A histidine marks this binding site, set on a helix within the Cys-X-X-Cys-His motif through which the target, cytochrome c, holds its heme. The binder is a 70-residue miniprotein whose strands and terminal loops lie against the target's helices. Every structure and binding effect described here is predicted, and none is measured.

Target sequence: MKRMLILSAVGLLCLGGAANAQGAPEALVKARQAGMILSGNVVGGIKAAIDAGQAPSTQRGAVRGLARWAHTLPDLFPEGTDPDTVDTGAKPAVWTDRAGFNAKAAEFSAAVDRLSQLSQGDDAAAFSAQWATVRAGCQSCHSVYKD

Starting binder: DDFDFFDSFEDAEKAARERSGGGPEEKFEDDNTSVYFYPPKDKKDKKKSPYALFERKVGDKTYYSIVPFW

Predicted starting complex, target first:
Amino acid sequence: MKRMLILSAVGLLCLGGAANAQGAPEALVKARQAGMILSGNVVGGIKAAIDAGQAPSTQRGAVRGLARWAHTLPDLFPEGTDPDTVDTGAKPAVWTDRAGFNAKAAEFSAAVDRLSQLSQGDDAAAFSAQWATVRAGCQSCHSVYKD
Amino acid sequence: DDFDFFDSFEDAEKAARERSGGGPEEKFEDDNTSVYFYPPKDKKDKKKSPYALFERKVGDKTYYSIVPFW
Repeated sequence: MKRMLILSAVGLLCLGGAANAQGAPEALVKARQAGMILSGNVVGGIKAAIDAGQAPSTQRGAVRGLARWAHTLPDLFPEGTDPDTVDTGAKPAVWTDRAGFNAKAAEFSAAVDRLSQLSQGDDAAAFSAQWATVRAGCQSCHSVYKD
Repeated sequence: DDFDFFDSFEDAEKAARERSGGGPEEKFEDDNTSVYFYPPKDKKDKKKSPYALFERKVGDKTYYSIVPFW
């Protein structure tokens, strides 16, 4: 008898949580758009620092932040945030070709991880070349999955 | 290319207006960075994207870039 009462209380809490999660698809789209603005500022700031002759180590914190966003990015496109449901510039292909989208997101996050590794050293030329690879990863995804 | 860099505010803004199909609606600035937002004028035009324009001061130089968000 005591074990059955505990299970009933847990069930009620789960229902409350599920209802709240379903009510914010527009907020999630705004959050990923803000992430793209913020990450664009970070990528542009790294370029400016490279062009100003600053060492890769000055960008260590910025690249670490970019890496965290890059690894989270594919999770910001759940079902229910598609252009048939909410106002977004994401193409339906994000969901209809989910494996292709996830593969490009993984290539991008790997490129950012390598940029982060290079920021810990003193090879400015390698850091600059890897920055260009990261930027190309933005365009690679945009050309397939953005309106 | 969607994420792009420019030598002047004029060139960056021209690209942001062309690619968004709109004009600046918001501006935020601090000592070293200004951000301008270019939402599409016509949301039904799927060939246009909202853009952010970044103006960054690093030493004596200013750097300009634009990025879409979607």

Substituted residues always belong to the binder, and the partners they touch belong to the target.

## Step 1: Val35

Val35, on the third strand, has no lasting contact with the target. What does changing Val35 to Ile do?

It is predicted to be neutral, so the starting design stays. Ile35 also finds no steady partner, which probably leaves its extra carbon with little to do.

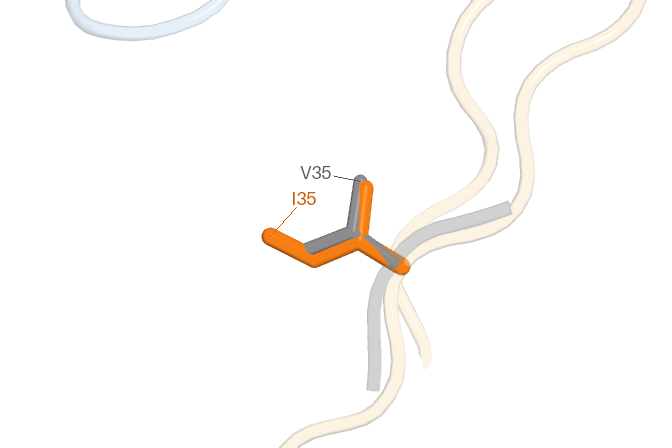
Val35 to Ile, with the old side chain gray and the new one orange; target residues, blue in close-ups, are too distant to appear here. Throughout, dashed lines are the polar contacts of just the one model drawn; only those that persist from model to model count as bonds in the text.

## Step 2: Asp2

Asp2, in the N-terminal loop, forms a salt bridge with Lys146 and hydrogen bonds with His142 and, through the backbone, Gln139. How does Asp2 to Ser fare?

The score is about level, and Asp2 is retained. Ser2 keeps only the His142 bond, suggesting that the salt bridge is dispensable in this setting.

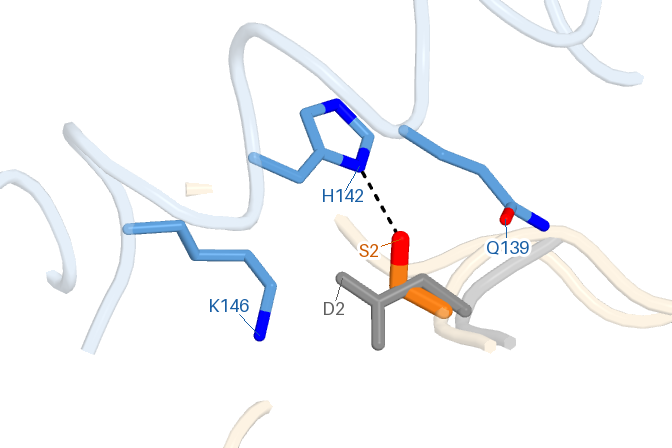
Asp2 to Ser, beside target Gln139, His142 and Lys146.

## Step 3: Phe54

Phe54, on the fourth strand, rests against Ile37 and Asn41. What follows from Phe54 to Val?

The variant underperforms the starting design in silico and is dropped. Val54 touches only Asn41, and the binder's Arg56 loses its hydrogen bond to that residue. Valine may be too short to fill the space between sheet and helix.

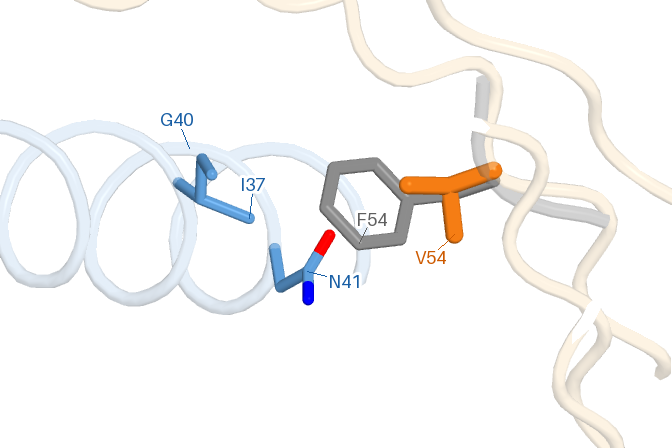
Phe54 to Val, with target Ile37, Gly40 and Asn41.

## Step 4: Val35, Val67 and Phe69

Val35 has no steady partner, Val67 on the fifth strand meets Gly40, and Phe69 in the C-terminal loop covers Gln33, Met36 and Ile37. What happens with Val35 to Ile, Val67 to Phe and Phe69 to Tyr together?

They bring a predicted gain, making this the best design so far. Phe67 spans Met36, Gly40, Cys138 and His142, Tyr69 keeps Gln33 and Ile37, and Ile35 grazes Asn41. A ring plausibly fills the hollow that glycine leaves on a helix, though no single substitution can take the credit.

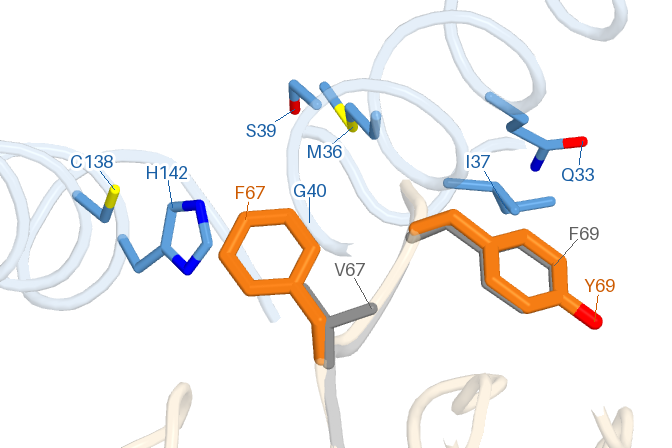
Val67 to Phe and Phe69 to Tyr, among target Gln33, Met36, Ile37, Gly40, Cys138 and His142.

## Step 5: Arg17 and Trp70

Arg17, on the binder's helix, makes no regular contact. Trp70 nestles among Met36, Phe77, Cys141, Tyr145 and their neighbours, hydrogen bonding to His142 and, by its backbone, to Thr88 and Gly89. How do Arg17 to Lys and Trp70 to Phe perform?

The predicted loss is large, and both are discarded. Lys17 remains out of contact, while Phe70 occupies the pocket without those hydrogen bonds or the Cys141 and Tyr145 contacts. Its smaller ring, lacking the indole NH, is the likelier cause.

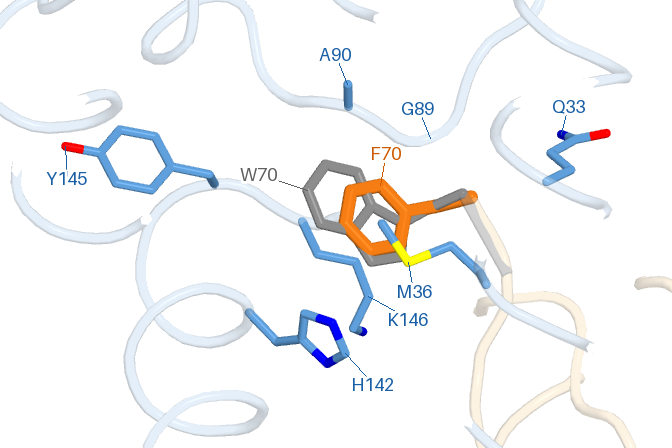
Trp70 to Phe, with target Met36, Gly89, His142, Tyr145 and Lys146.

## Step 6: Phe67, Tyr69 and Trp70

Phe67 covers the patch around Gly40, Tyr69 lies on Gln33 and Ile37, and Trp70 fills the pocket by His142. What comes of Phe67 to Val, Tyr69 to Phe and Trp70 to Phe?

By the score, the result is far inferior to the best design so far, which stands. Val67 reaches only Gly40, Phe69 regains Met36, and Phe70 again lacks tryptophan's hydrogen bonds. Poorer filling at both 67 and 70 could contribute.

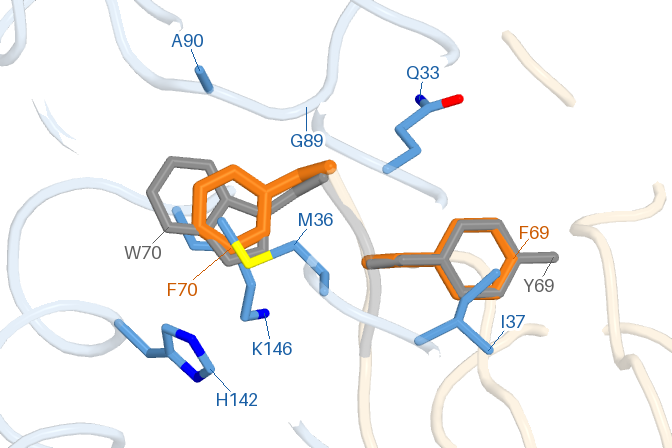
Trp70 to Phe and Tyr69 to Phe, near target Gln33, Met36, Ile37 and His142.

## Step 7: Ser49 and Phe67

Ser49, in a loop, hydrogen bonds to Lys146 and the backbone of Asp147, while Phe67 stretches from Met36 to His142. Do Ser49 to Arg and Phe67 to Val help or hurt?

The pair is predicted to be deleterious and is set aside. Arg49 leans on Gly89 and Asp147 without serine's hydrogen bonds, and Val67 retains just Gly40. Either change could be responsible.

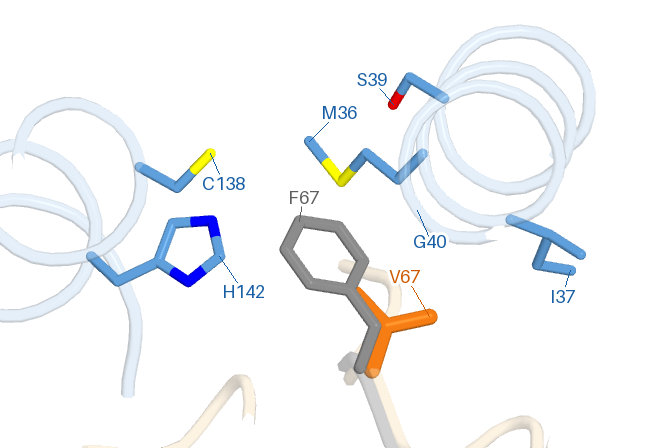
Phe67 to Val, facing target Met36, Gly40, Cys138 and His142.

## Step 8: Tyr69

Tyr69 lies across Gln33 and Ile37. What is the effect of Tyr69 to Met?

It is expected to reduce affinity sharply, so tyrosine stays. Met69 touches only Ile37, and the binder's adjacent Trp70 loses its backbone bond to Gly89. A flat, rigid ring probably covers this surface and steadies the tail better than a flexible chain.

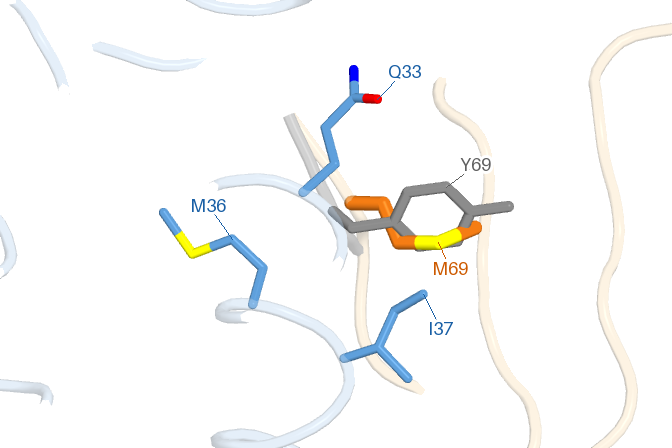
Tyr69 to Met, beside target Gln33, Met36 and Ile37.

## Step 9: Glu26 and Phe54

Glu26, on the second strand, has no stable contact, and Phe54 now touches Ile37, Gly40 and Asn41. Where do Glu26 to Phe and Phe54 to Leu lead?

This variant outperforms the best design so far in silico and replaces it. Leu54 sits on Asn41 and Gly44, while the binder's Ile35, Val58 and Phe67 settle against Asn41, Ala48 and Ile37, respectively. Leucine, longer than valine but slimmer than phenylalanine, may seat the sheet better. Phe26 stays off the interface, although an indirect contribution is possible.

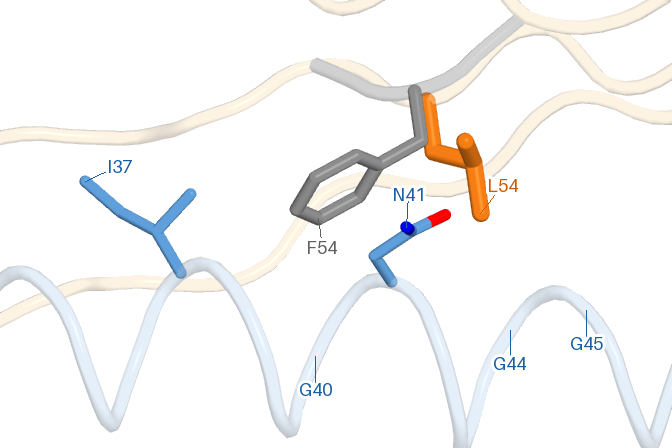
Phe54 to Leu, with target Ile37, Gly40, Asn41 and Gly44.

## Step 10: Phe3

Phe3, in the N-terminal loop, lies over Gly40, Val43 and Gly44 and makes a backbone hydrogen bond to Arg135. What does Phe3 to Leu yield?

A large predicted loss follows, and Phe3 is kept. The complex cannot be modelled reliably, so the new contacts are unknown. The glycine-rich surface may need a broad aromatic face here.

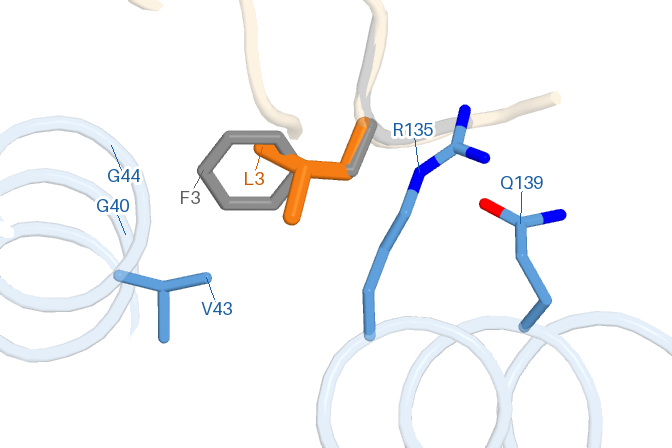
Phe3 to Leu, near target Gly40, Val43, Gly44 and Arg135.

## Step 11: Asp2 and Phe37

Asp2 pairs with His142 and Lys146, and the binder's Phe37, on the third strand, touches the target's Ile37. How does the design respond to Asp2 to Ile with Phe37 to Tyr?

It underperforms severely in silico, and neither substitution is adopted. No dependable binding arrangement emerges to explain why. Isoleucine, unlike aspartate or serine, offers His142 no side-chain hydrogen bond, but tyrosine's added hydroxyl could also be at fault.

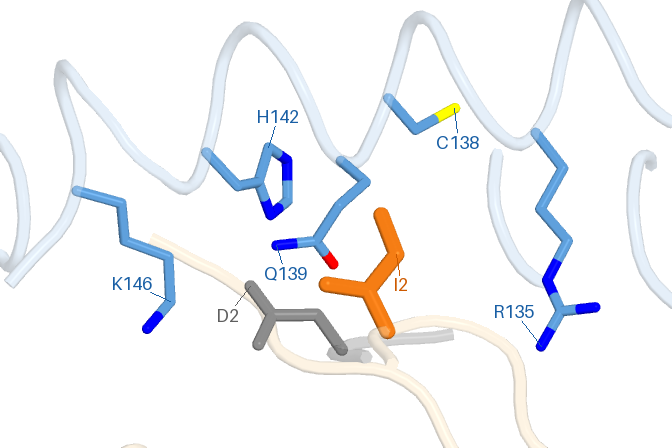
Asp2 to Ile, among target Arg135, Gln139, His142 and Lys146.

## Step 12: Phe67

Phe67 now rests on Ile37, Gly40 and Asn41. What results from Phe67 to Leu?

The substitution is predicted to be strongly deleterious and is rejected. Leu67 holds only Gly40, and the binder's Ile35 slips off Asn41. Since nothing else is substituted, hydrophobicity alone seems insufficient at 67 without the ring's breadth.

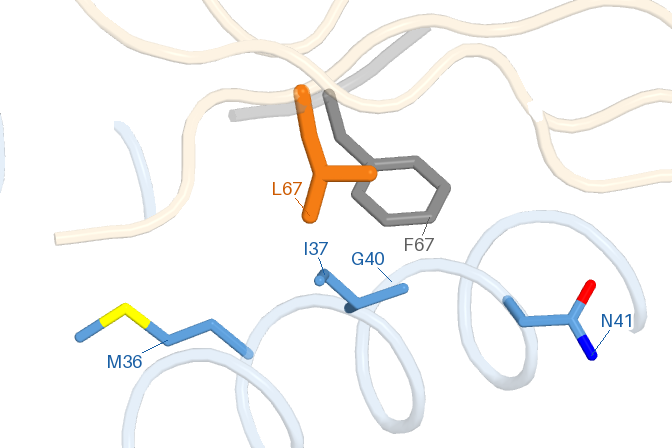
Phe67 to Leu, facing target Met36, Ile37, Gly40 and Asn41.

## Step 13: Asp1 and Phe67

Asp1, at the N-terminus, forms a salt bridge with Arg135 and touches Gln139, while Phe67 covers Ile37, Gly40 and Asn41. What about Asp1 to Gly with Phe67 to Thr?

Together they are expected to reduce affinity greatly, leaving the best design so far unchanged. Gly1 merely brushes Gln139, and Thr67 hardly reaches Met36 and Gly40. The missing charge pair and the lost aromatic cover may both matter.

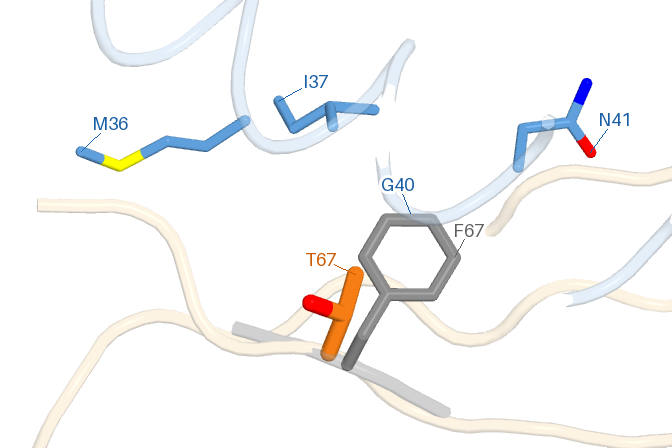
Phe67 to Thr, with target Met36, Ile37, Gly40 and Asn41.

## Step 14: Phe37

The binder's Phe37 contacts only the target's Ile37. How does Phe37 to Leu compare?

It is superior by the score and becomes the best design so far. Leu37 touches the same residue, so the contacts do not explain the improvement. A smaller aliphatic side chain may simply fit more comfortably.

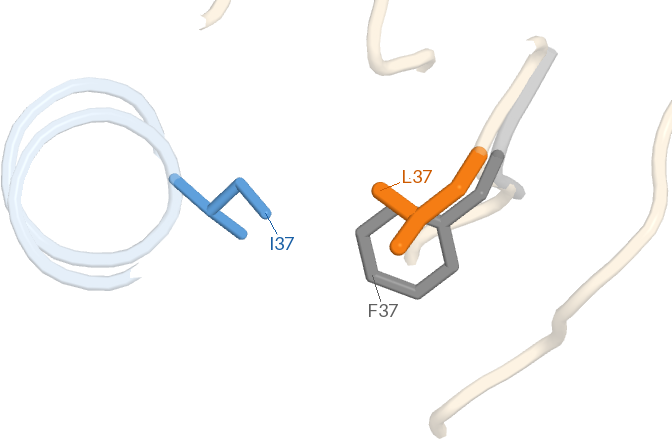
Binder Phe37 to Leu, beside target Ile37.

## Step 15: Leu54, Arg56 and Tyr69

Leu54 meets Asn41 and Gly44, its strand neighbour Arg56 hydrogen bonds to Asn41 and touches Ala48, and Tyr69 covers Gln33 and Ile37. What do Leu54 to Gln, Arg56 to Ile and Tyr69 to Glu produce?

The predicted loss is heavy, and none is carried forward. The binder's placement becomes too uncertain to assign contacts. Putting polar groups against largely nonpolar surface while removing a hydrogen bond donor is a plausible cause, though the effects cannot be separated.

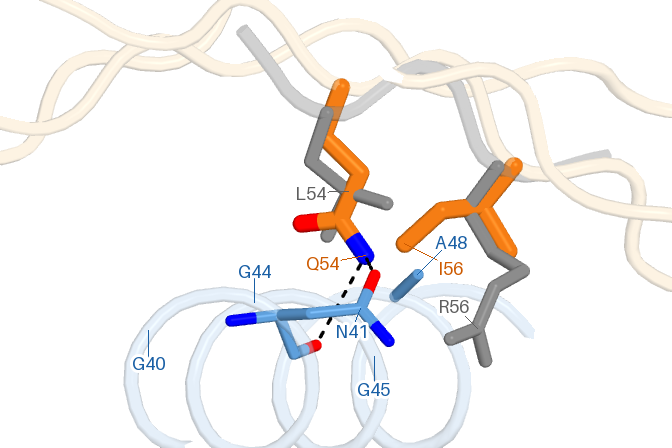
Leu54 to Gln and Arg56 to Ile, near target Asn41, Gly44, Gly45 and Ala48.

## Step 16: Arg56

Arg56 bonds to Asn41 and lies against Ala48. What happens with Arg56 to Tyr alone?

The variant is far inferior by the score, so arginine remains. Tyr56 contacts Gly45 and Ala48 but makes no bond to Asn41. Ring packing apparently cannot replace arginine's flexible reach, hydrogen bonding or charge.

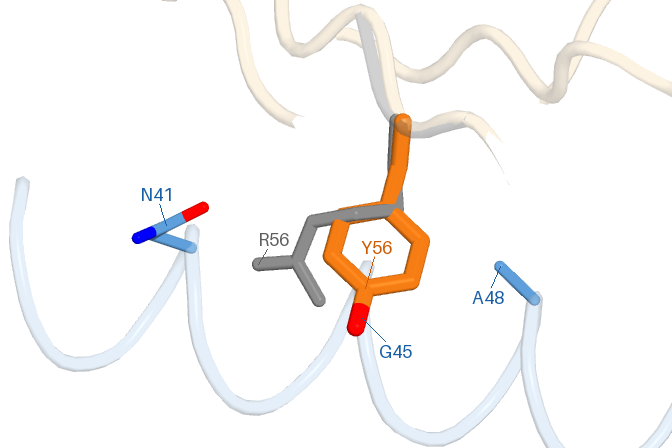
Arg56 to Tyr, with target Asn41, Gly45 and Ala48.

## Step 17: Phe5, Tyr63 and Pro68

Phe5, on the first strand, touches Lys47, Trp131 and Arg135. On the fifth, Tyr63 meets Ala48, Asp51 and Ala52, and Pro68 meets His142 and Lys146. How do Phe5 to Met, Tyr63 to His and Pro68 to Val fare?

They are expected to reduce affinity and are not kept. Met5 loses Arg135, His63 shifts to Gly44, Lys47 and Ala48, and Val68 loses His142. The binder's Trp70 also parts from Cys141, so several small packing losses may add up.

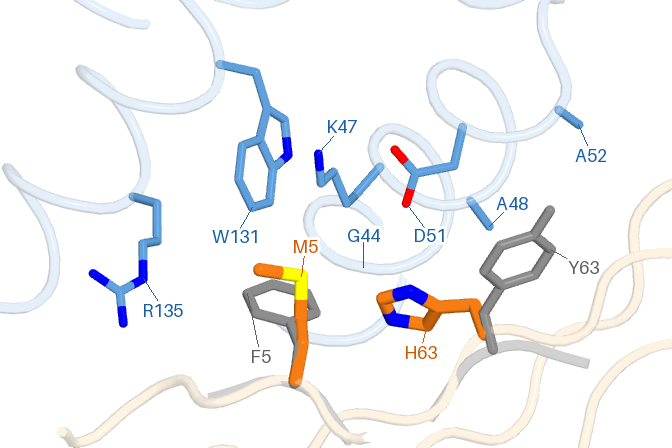
Tyr63 to His and Phe5 to Met, among target Lys47, Ala48, Asp51, Trp131 and Arg135.

## The final design

The best design overall comes from step 14 and is far superior to the start by the score, with a confidently predicted interface. It carries Glu26 to Phe, Val35 to Ile, Phe37 to Leu, Phe54 to Leu, Val67 to Phe and Phe69 to Tyr.

Final binder: DDFDFFDSFEDAEKAARERSGGGPEFKFEDDNTSIYLYPPKDKKDKKKSPYALLERKVGDKTYYSIFPYW

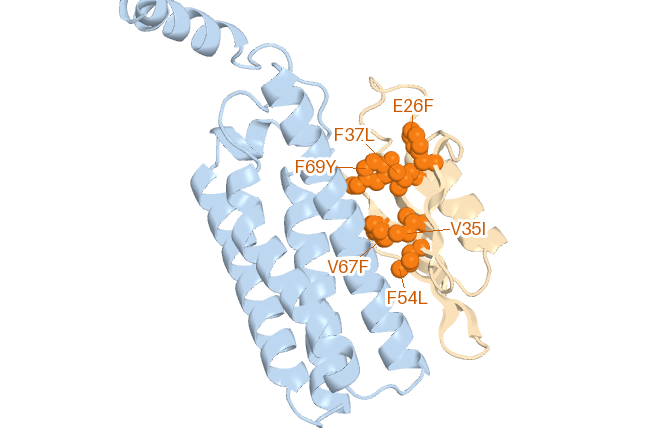
The final complex, with the target pale blue, the binder pale orange and side chains that differ from the start as orange spheres.

## What this target wants

The predictions favor aromatic rings along the target helix that bears Gly40: binder Phe3 and Phe67 over its glycines, and Tyr69 against Gln33 and Ile37. Leucine at 3 or 67, or methionine at 69, is enough for a large predicted loss. At binder positions 37 and 54, however, they favor medium-sized leucine, with the evidence at 54 coming from a paired substitution and valine appearing too short there.

They also favor binder Trp70 filling the pocket by target His142, and binder Arg56 bonding to target Asn41, although Trp70 is only ever replaced alongside other residues. Position 2 accepts aspartate or serine, both able to bond to His142. More tentatively, the predictions support keeping the binder's Asp1, Phe5, Ser49, Tyr63 and Pro68. The changes they disfavor are shrinking the anchoring rings, making the hydrophobic contacts polar, and giving up the hydrogen bonds to target Asn41 and His142.